# Tuning a nanobody against an SCP2 domain protein

The target was an SCP2 domain-containing protein from an Acidobacteriota bacterium, possibly just one domain of it. The binding site spanned a helical face, a neighboring strand and nearby loops, mixing hydrophobic patches with many charged side chains.

Target sequence: MNPTAANVQGNADLAFPSFSKRAARRMIQRAFVLAGRDRNVRQHTRSARIATLWVLEDWEFDWTVILDRGRVSIERRPVKRPDLTLTWPSAAGFFRLIEAGGDAEAEIKREGDPAAWAKARPLLHAFCTCLRQVLADPVDENGVSLV

Starting nanobody, 126 residues: QVQLVESGGGLVQAGGSLRLSCAASGRTSSILNMGWFRQAQGKEREFVATIIWSIGFTYYTNSVKGRFTISRDDATNTVYLQMNSLKPEDTAIYYCAASERILAFPDPDEGDFDYWGQGTQVTVSS

Structure prediction before any mutation:
């Protein structure tokens, strides 16, 4: 029995993620853009305008994502009072869930309007799917590496 | 605090090509989307193309798809519009625009953009 060697092999993602925070930011932004094309996102947000804040807490990453009648945009400036804040305490845990095909929803801390969550939930699912795809092939529209 | 300067407009025969350039200066780090609008005489200004600066994603209005290509040069903060197979209905003043937002949807309108150039005339003769 070699539990130490197996533990080291099983913890190969101790250096995870294997990409820089700058590359991660670019991949997350791409995933949001791709998720904005999702039919369920467009349908569920057609009648609403919702300001959401998405946070990777330990990395101090945040994105202000506006859902406006089926349209997704990312604001440069954070809003003071978002309708919904979605926080993951660990970026490594977040990416591990995404790569394993998991539902990042289970690791989320949600704050704000339950009605806003109902509208934003399709965006989270689309985003997770898109980010998984981006992580598997991290290139932009022209095939240029994001990493 | 961001200035946009277009160039490359002119007169061209139908079927011809032109390349427009738009150089951004000032606080260019705040720019997250750049794009082109056009306004034909007597009509409202309409969206043509946009590019999301950081990742190179593009959107086009339907009437220009396959004929126009928007691109960027990160080193010079310049966006280009390559216009091929030009038609008389492409005749317009072309305006460069920039936004401090990432616009993750097709067909943005004027209100989604924060900065505007002065425009460059494109005239396509039949």
């Amino acid at each position: 029995m070699n539990p130490t060697a197996a533990n080291v092999q099983g913890n190969a993602d101790l250096a995870f993620p294997s990409f820089s925070k700058r590359a991660a930011r670019r991949m997350i932004q791409r995933a949001f853009v791709l998720a904005g094309r999702d039919r369920n996102v467009r349908q569920h947000t057609r009648s609403a305008r919702i300001a959401t804040l998405w946070v990777l807490e330990d990395w101090e990453f945040d994105w202000t994502v506006i859902l406006d009648r089926g349209r997704v945009s990312i604001e440069r400036r954070p809003v003071k009072r978002p309708d919904l804040t979605l926080t993951w305490p660990s970026a490594a845990g977040f990416f591990r869930l995404i790569e394993a095909g998991g539902d990042a929803e289970a690791e989320i801390k949600r704050e704000g309007d339950p009605a806003a969550w109902a509208k934003a939930r399709p965006l989270l699912h689309a985003f997770c799917t898109c980010l998984r795809q981006v992580l598997a092939d991290p290139v932009d529209e022209n095939g240029v590496s994001l990493v | 605090q961001v200035q946009l300067v277009e160039s490359g407009g002119g007169l061209v025969q139908a079927g011809g090509s032109l390349r427009l350039s738009c150089a951004a200066s000032g606080r260019t780090s705040s720019i997250l989307n750049m794009g082109w609008f056009r306004q034909a005489q007597g009509k409202e200004r309409e969206f043509v193309a946009t590019i999301i600066w950081s990742i190179g994603f593009t959107y086009y209005t339907n009437s220009v798809k396959g004929r126009f290509t928007i691109s960027r040069d990160d080193a010079t903060n310049t966006v280009y519009l390559q216009m091929n197979s030009l038609k008389p209905e492409d005749t317009a003043i072309y305006y460069c625009a920039a936004s401090e937002r990432i616009l993750a949807f097709p067909d943005p309108d004027e209100g989604d953009f924060d900065y505007w150039g002065q425009g460059t005339q494109v005239t396509v003769s039949s």

All structures and outcomes here were computed, and none was measured. Residues are numbered sequentially along each chain, without an antibody numbering scheme. Every mutation was in the nanobody, and each variant was built from and compared with the best design so far, called the parent.

## 1. Ser29Asp, Gly56Ala and Asp112Tyr

Once Ser29Asp, Gly56Ala and Asp112Tyr were in the sequence, predicted affinity was higher. In CDR1, Ser29 had made no steady contact, whereas Asp29 formed a backbone hydrogen bond to the target's Arg76. In CDR2, Ala56 brushed the target's Glu141 and Asn142, as glycine had, and also Asp140. In CDR3, Asp112 had only grazed the target's Arg71, while Tyr112 hydrogen-bonded to its Asp68.

The nanobody's Thr58 lost its hydrogen bonds to Glu141, so the new bonds may have outweighed that cost, though no single mutation could be credited. All three were carried forward.

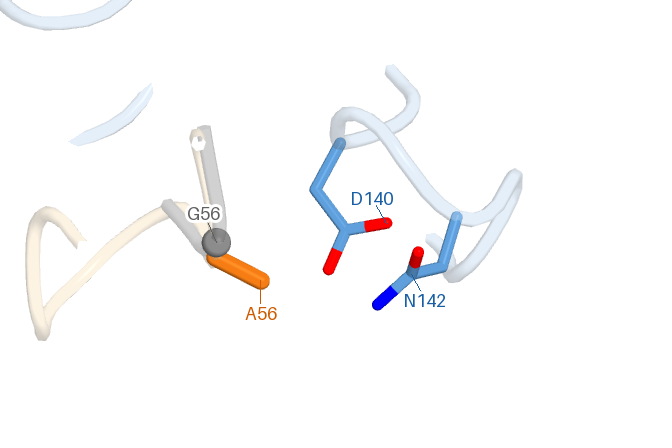
Gly56Ala near the target's Asp140 and Asn142, with the old side chain in gray, the new one in orange and target residues in blue. These views use one predicted model apiece and draw its polar contacts as dashes; only those that persist from model to model count as bonds in the text.

## 2. Glu100Gly

Consider Glu100Gly, which was predicted to worsen binding greatly. In CDR3, Glu100 had formed a backbone-to-backbone hydrogen bond with the target's Arg76 and a salt bridge with its Arg77. The variant could not be placed reliably on the target. Glycine removed the negative charge and probably loosened the backbone too, so the parent stayed.

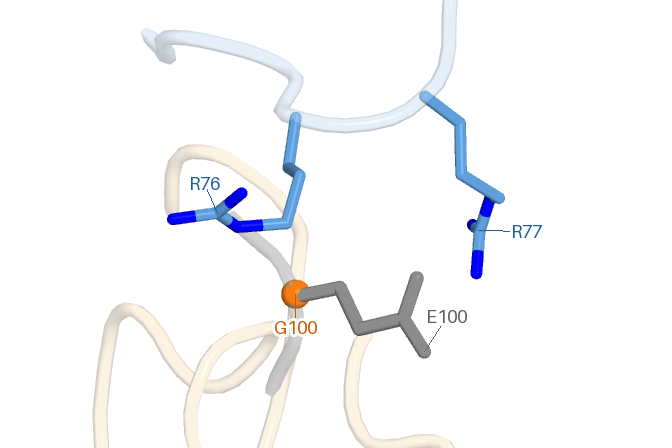
Glu100Gly laid onto the parent's pose, beside the target's Arg76 and Arg77.

## 3. Ser30Lys

If tested, Ser30Lys would be expected to finish far behind the parent. Ser30 in CDR1 had only lightly touched the target's Arg76, yet lysine left the model without a convincing complex. A long, positive side chain may have been crowded or repelled beside that arginine. Serine was kept.

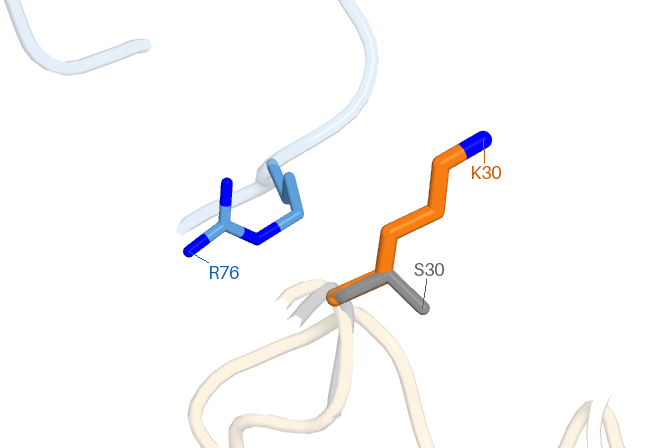
Ser30Lys on the parent's pose, next to the target's Arg76.

## 4. Ser30Gly, Leu32Phe and Ile55Asn

Within the nanobody, Ser30Gly, Leu32Phe and Ile55Asn together sharply decreased predicted affinity. Ser30 had brushed the target's Arg76, Leu32 had rested against it, and Ile55 in CDR2 had packed against the target's Arg26, Arg30 and Leu146.

No dependable binding mode emerged, and the set was dropped. Arginine's hydrocarbon stem can support nonpolar packing, which asparagine might supply poorly, but the CDR1 mutations could equally have been responsible.

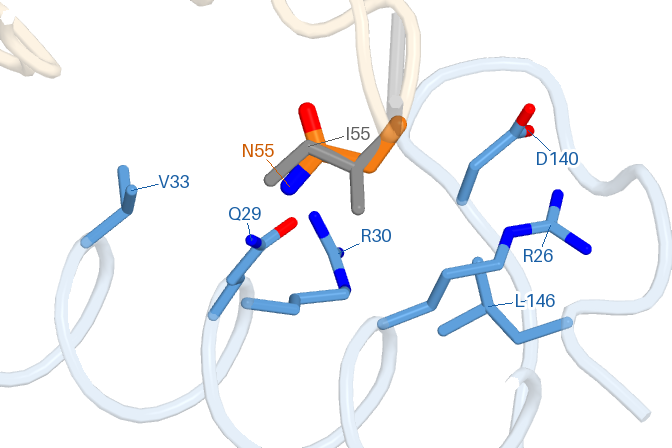
Ile55Asn on the parent's pose, among target residues including Arg26, Arg30 and Leu146.

## 5. Ile52Val, Leu103Trp and Tyr112Lys

I'd call Ile52Val, Leu103Trp and Tyr112Lys a heavy loser for predicted binding. Ile52 in CDR2 had packed against the target's Val33, Leu103 in CDR3 had skimmed its Val72 and Ser73, and Tyr112 had bonded to its Asp68.

The variant's position on the target was uncertain. Valine's shorter reach, tryptophan's bulk or the loss of the tyrosine could each have mattered. None was retained.

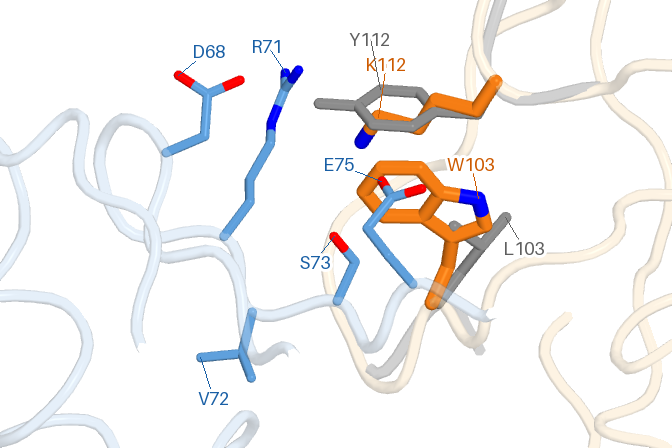
Leu103Trp and Tyr112Lys on the parent's pose, near the target's Asp68, Val72 and Ser73.

## 6. Phe105Asn, Pro106Gln and Asp109Tyr

With Phe105Asn, Pro106Gln and Asp109Tyr in place, predicted affinity was about unchanged. Phe105 in CDR3 had packed against the target's Arg71 and Val72. Asn105 instead hydrogen-bonded to the target backbone at Gly36, Gly70 and Val72, and lay against Gly36, Arg37 and Arg71. Gln106 bonded to and packed against Arg71, where proline had made no steady contact, while Tyr109 gave up aspartate's faint touch on that residue.

Elsewhere, the nanobody's Ile52 left the target's Val33 and its Ser54 lost a backbone bond to Arg26, although its Arg72 no longer sat unfavorably close to that same target arginine. Gains and losses apparently balanced, and the parent remained.

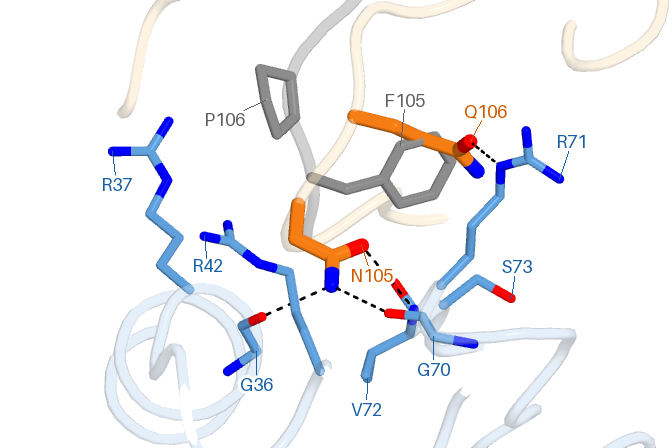
Phe105Asn and Pro106Gln with the target's Gly36, Arg37, Gly70, Arg71 and Val72.

## 7. Pro106Glu

Next consider Pro106Glu, which improved computed binding. Pro106 had no lasting contact with the target, but glutamate formed a salt bridge with Arg37 on the target's helix. Pairing an acid with that positive charge plausibly explained the gain, and this variant became the parent.

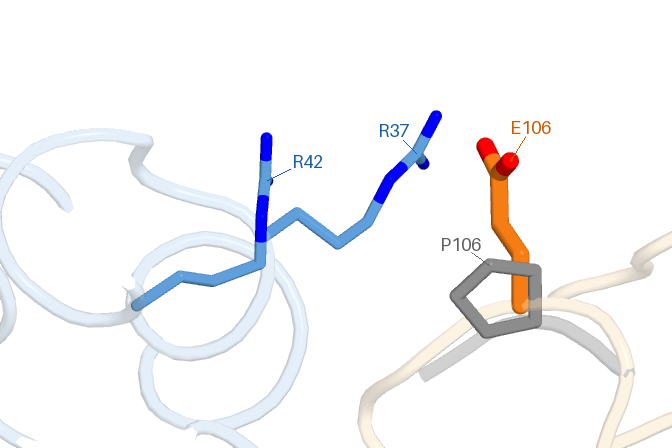
Pro106Glu near the target's Arg37 and Arg42.

## 8. Ser54Arg, Phe57Trp and Tyr59Asn

In a test, Ser54Arg, Phe57Trp and Tyr59Asn would be expected to trail the parent by a wide margin. All three sat in CDR2. Ser54 had hydrogen-bonded to the target's Gln29 and, through its backbone, to Arg26. Phe57 had covered the target's Val33, Leu34, Arg37 and Glu141, with Tyr59 also leaning on Arg37.

The model found no trustworthy arrangement, and the set was discarded. Another positive charge near Arg26 and altered aromatic packing were both possible causes.

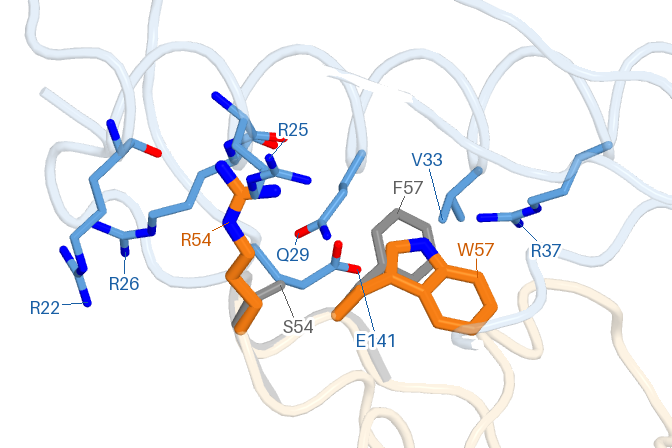
Phe57Trp and Ser54Arg on the parent's pose, near the target's Arg26, Gln29, Val33, Arg37 and Glu141.

## 9. Ile102Gly

The Ile102Gly change greatly reduced the nanobody's predicted affinity. Ile102 in CDR3 had packed against the target's Gln29 and Ile74 while pairing its backbone with that of Ile74. With glycine, no reliable complex was found. The isoleucine's fit between helix and strand may have held that pairing in place, and it was kept.

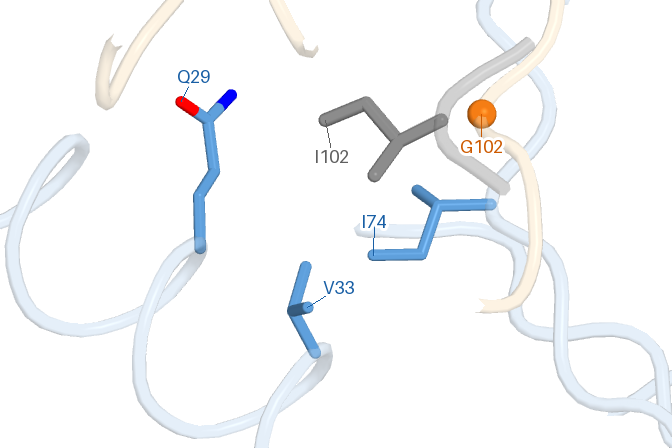
Ile102Gly on the parent's pose, facing the target's Gln29, Val33 and Ile74.

## 10. Ser99Ala

I'd call Ser99Ala a big winner for predicted binding. Neither serine nor alanine at this CDR3 position made steady contact with the target, but the nanobody's Ser30 and Glu100 now packed against the target's Arg76. The effect seemed indirect: removing the hydroxyl may have helped the loops settle around that arginine. Ala99 joined the parent.

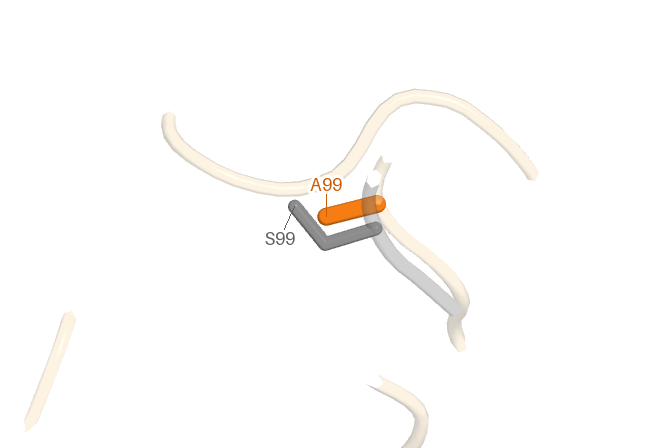
Ser99Ala, with no target residue close enough to be drawn.

## 11. Ser54Asp

Once Ser54Asp was introduced, modelled affinity stayed about the same. Aspartate kept both of serine's hydrogen bonds, to the target's Arg26 and Gln29, and the nanobody's Ile55 gained packing against Gln29. The added charge formed no salt bridge, which may explain the lack of benefit. Ser54 stayed.

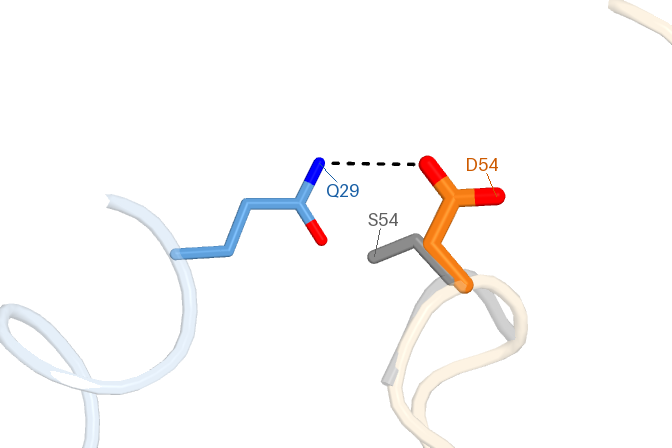
Ser54Asp beside the target's Gln29.

## 12. Ser54Asn, Arg101Gln and Ile102Gly

Take Ser54Asn, Arg101Gln and Ile102Gly, which together made predicted binding much worse. Ser54 had bonded to the target's Arg26 and Gln29, Arg101 in CDR3 had formed a salt bridge with its Glu75, and Ile102 had gripped its Gln29 and Ile74.

The resulting complex was uncertain, and the variant was dropped. Ile102Gly had already caused a large decline alone, so this said little about the other two mutations.

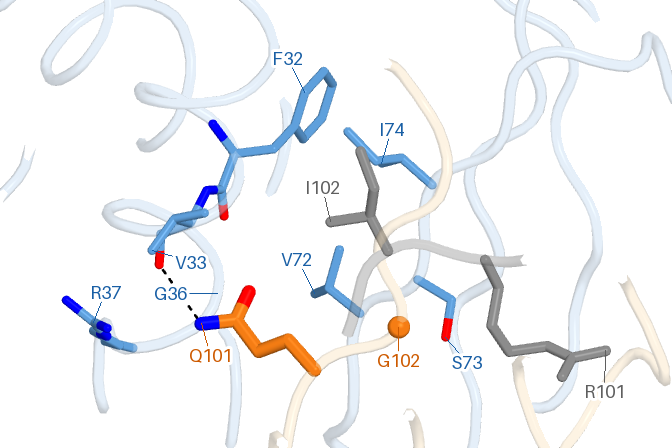
Ile102Gly and Arg101Gln with target residues including Val33, Val72, Ser73 and Ile74.

## 13. Phe105Ser

If tested, Phe105Ser should land well behind the parent, according to the prediction. Serine still lay against the target's Arg71 but lost phenylalanine's packing on Val72. The nanobody's Glu106 gained packing on the target's Arg37, and its Asp107 a salt bridge with Arg71, yet these did not compensate.

Asparagine had been tolerated here in variant 6, alongside two other mutations, perhaps because it bonded to the target's backbone. Serine offered neither those bonds nor the ring, and Phe105 was retained.

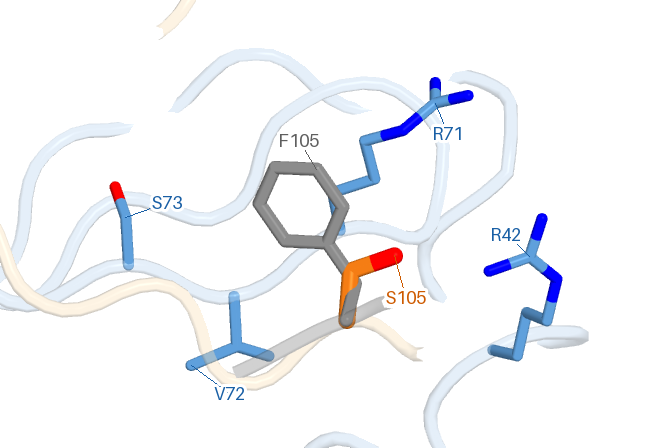
Phe105Ser near the target's Arg42, Arg71, Val72 and Ser73.

## 14. Ile102Leu

In the nanobody, Ile102Leu steeply lowered computed affinity. Isoleucine had packed against the target's Gln29 and Ile74 and shared a backbone bond with the latter, whereas leucine gave no credible complex. The two are equally large and similarly hydrophobic, but isoleucine branches nearer the backbone and favors extended conformations. Together with the glycine result, this suggested a need for that particular shape. Ile102 stayed.

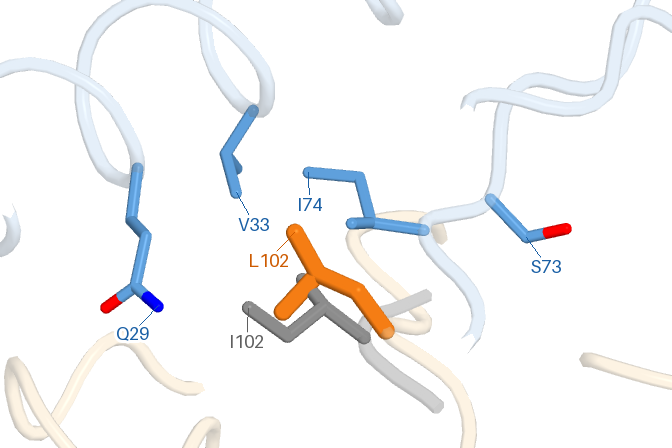
Ile102Leu on the parent's pose, by the target's Gln29, Val33, Ser73 and Ile74.

## 15. Ile52Thr, Ser54Lys and Tyr112Ala

I'd rate Ile52Thr, Ser54Lys and Tyr112Ala a large loss for predicted binding. The original residues had supplied, respectively, packing on the target's Val33, bonds to its Arg26 and Gln29, and a bond to its Asp68. The variant could not be docked with confidence and was set aside. As in variant 8, a positive charge at position 54 was suspect, but it was never tried alone.

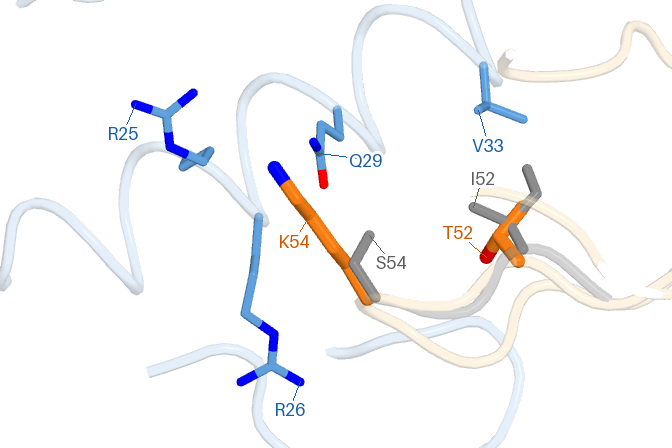
Ser54Lys and Ile52Thr on the parent's pose, near the target's Arg25, Arg26, Gln29 and Val33.

## 16. Arg101Ser

With Arg101Ser in the sequence, predicted affinity was far lower. Arg101 had both packed against the target's Glu75 and formed a salt bridge with it, and the serine variant had no well-supported pose. Serine presumably lacked the reach and charge to hold that glutamate, so arginine was kept.

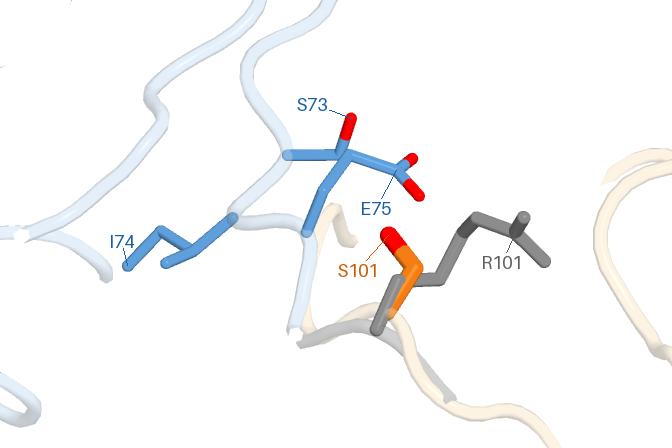
Arg101Ser on the parent's pose, alongside the target's Ser73, Ile74 and Glu75.

## The final design

The best design was variant 10, carrying Ser29Asp, Gly56Ala, Ser99Ala, Pro106Glu and Asp112Tyr. It was predicted to bind far better than the starting nanobody, with a confidently modelled interface.

Final sequence: QVQLVESGGGLVQAGGSLRLSCAASGRTDSILNMGWFRQAQGKEREFVATIIWSIAFTYYTNSVKGRFTISRDDATNTVYLQMNSLKPEDTAIYYCAAAERILAFEDPDEGYFDYWGQGTQVTVSS

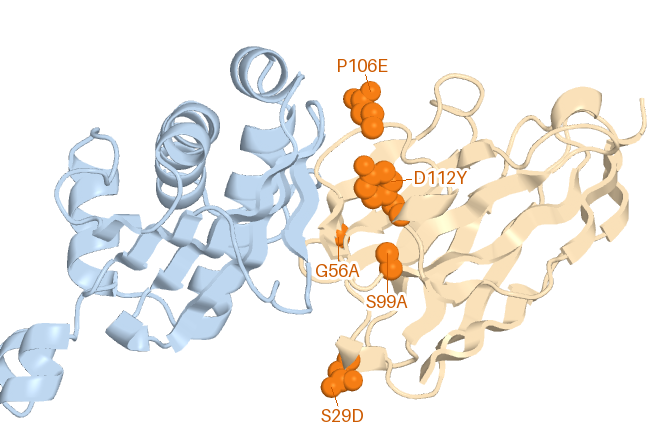
The whole final complex, with the target in pale blue, the nanobody in pale orange and side chains that differ from the start as orange spheres.

## What this target wants from a binder

The predictions favored a CDR3 running along the target's strand, with the nanobody's Glu100, Ile102 and Ala104 pairing backbones with the target's Arg76, Ile74 and Val72. They favored matched charges around it: Glu100 for the target's Arg76 and Arg77, Arg101 for its Glu75, and Glu106 for its Arg37. Position 102 preferred isoleucine, position 105 preferred phenylalanine to serine, and position 99 did much better with alanine despite making no steady contact.

On the target's helix, the favored design used the nanobody's hydrophobic Ile52, Ile55, Phe57 and Tyr59, with a small hydrogen-bonding serine or aspartate at 54. The nanobody's Ser30 and Leu32 flanked the target's Arg76, and its Tyr112 reached Asp68. Apart from 30 and 54, these positions were never changed alone, so their requirements were less certain.

The predictions argued against glycine at 100 or 102, leucine at 102, serine at 101 or 105, and lysine at 30. More tentatively, they discouraged a positive charge at 54, where the nanobody faced the target's arginine-rich helix.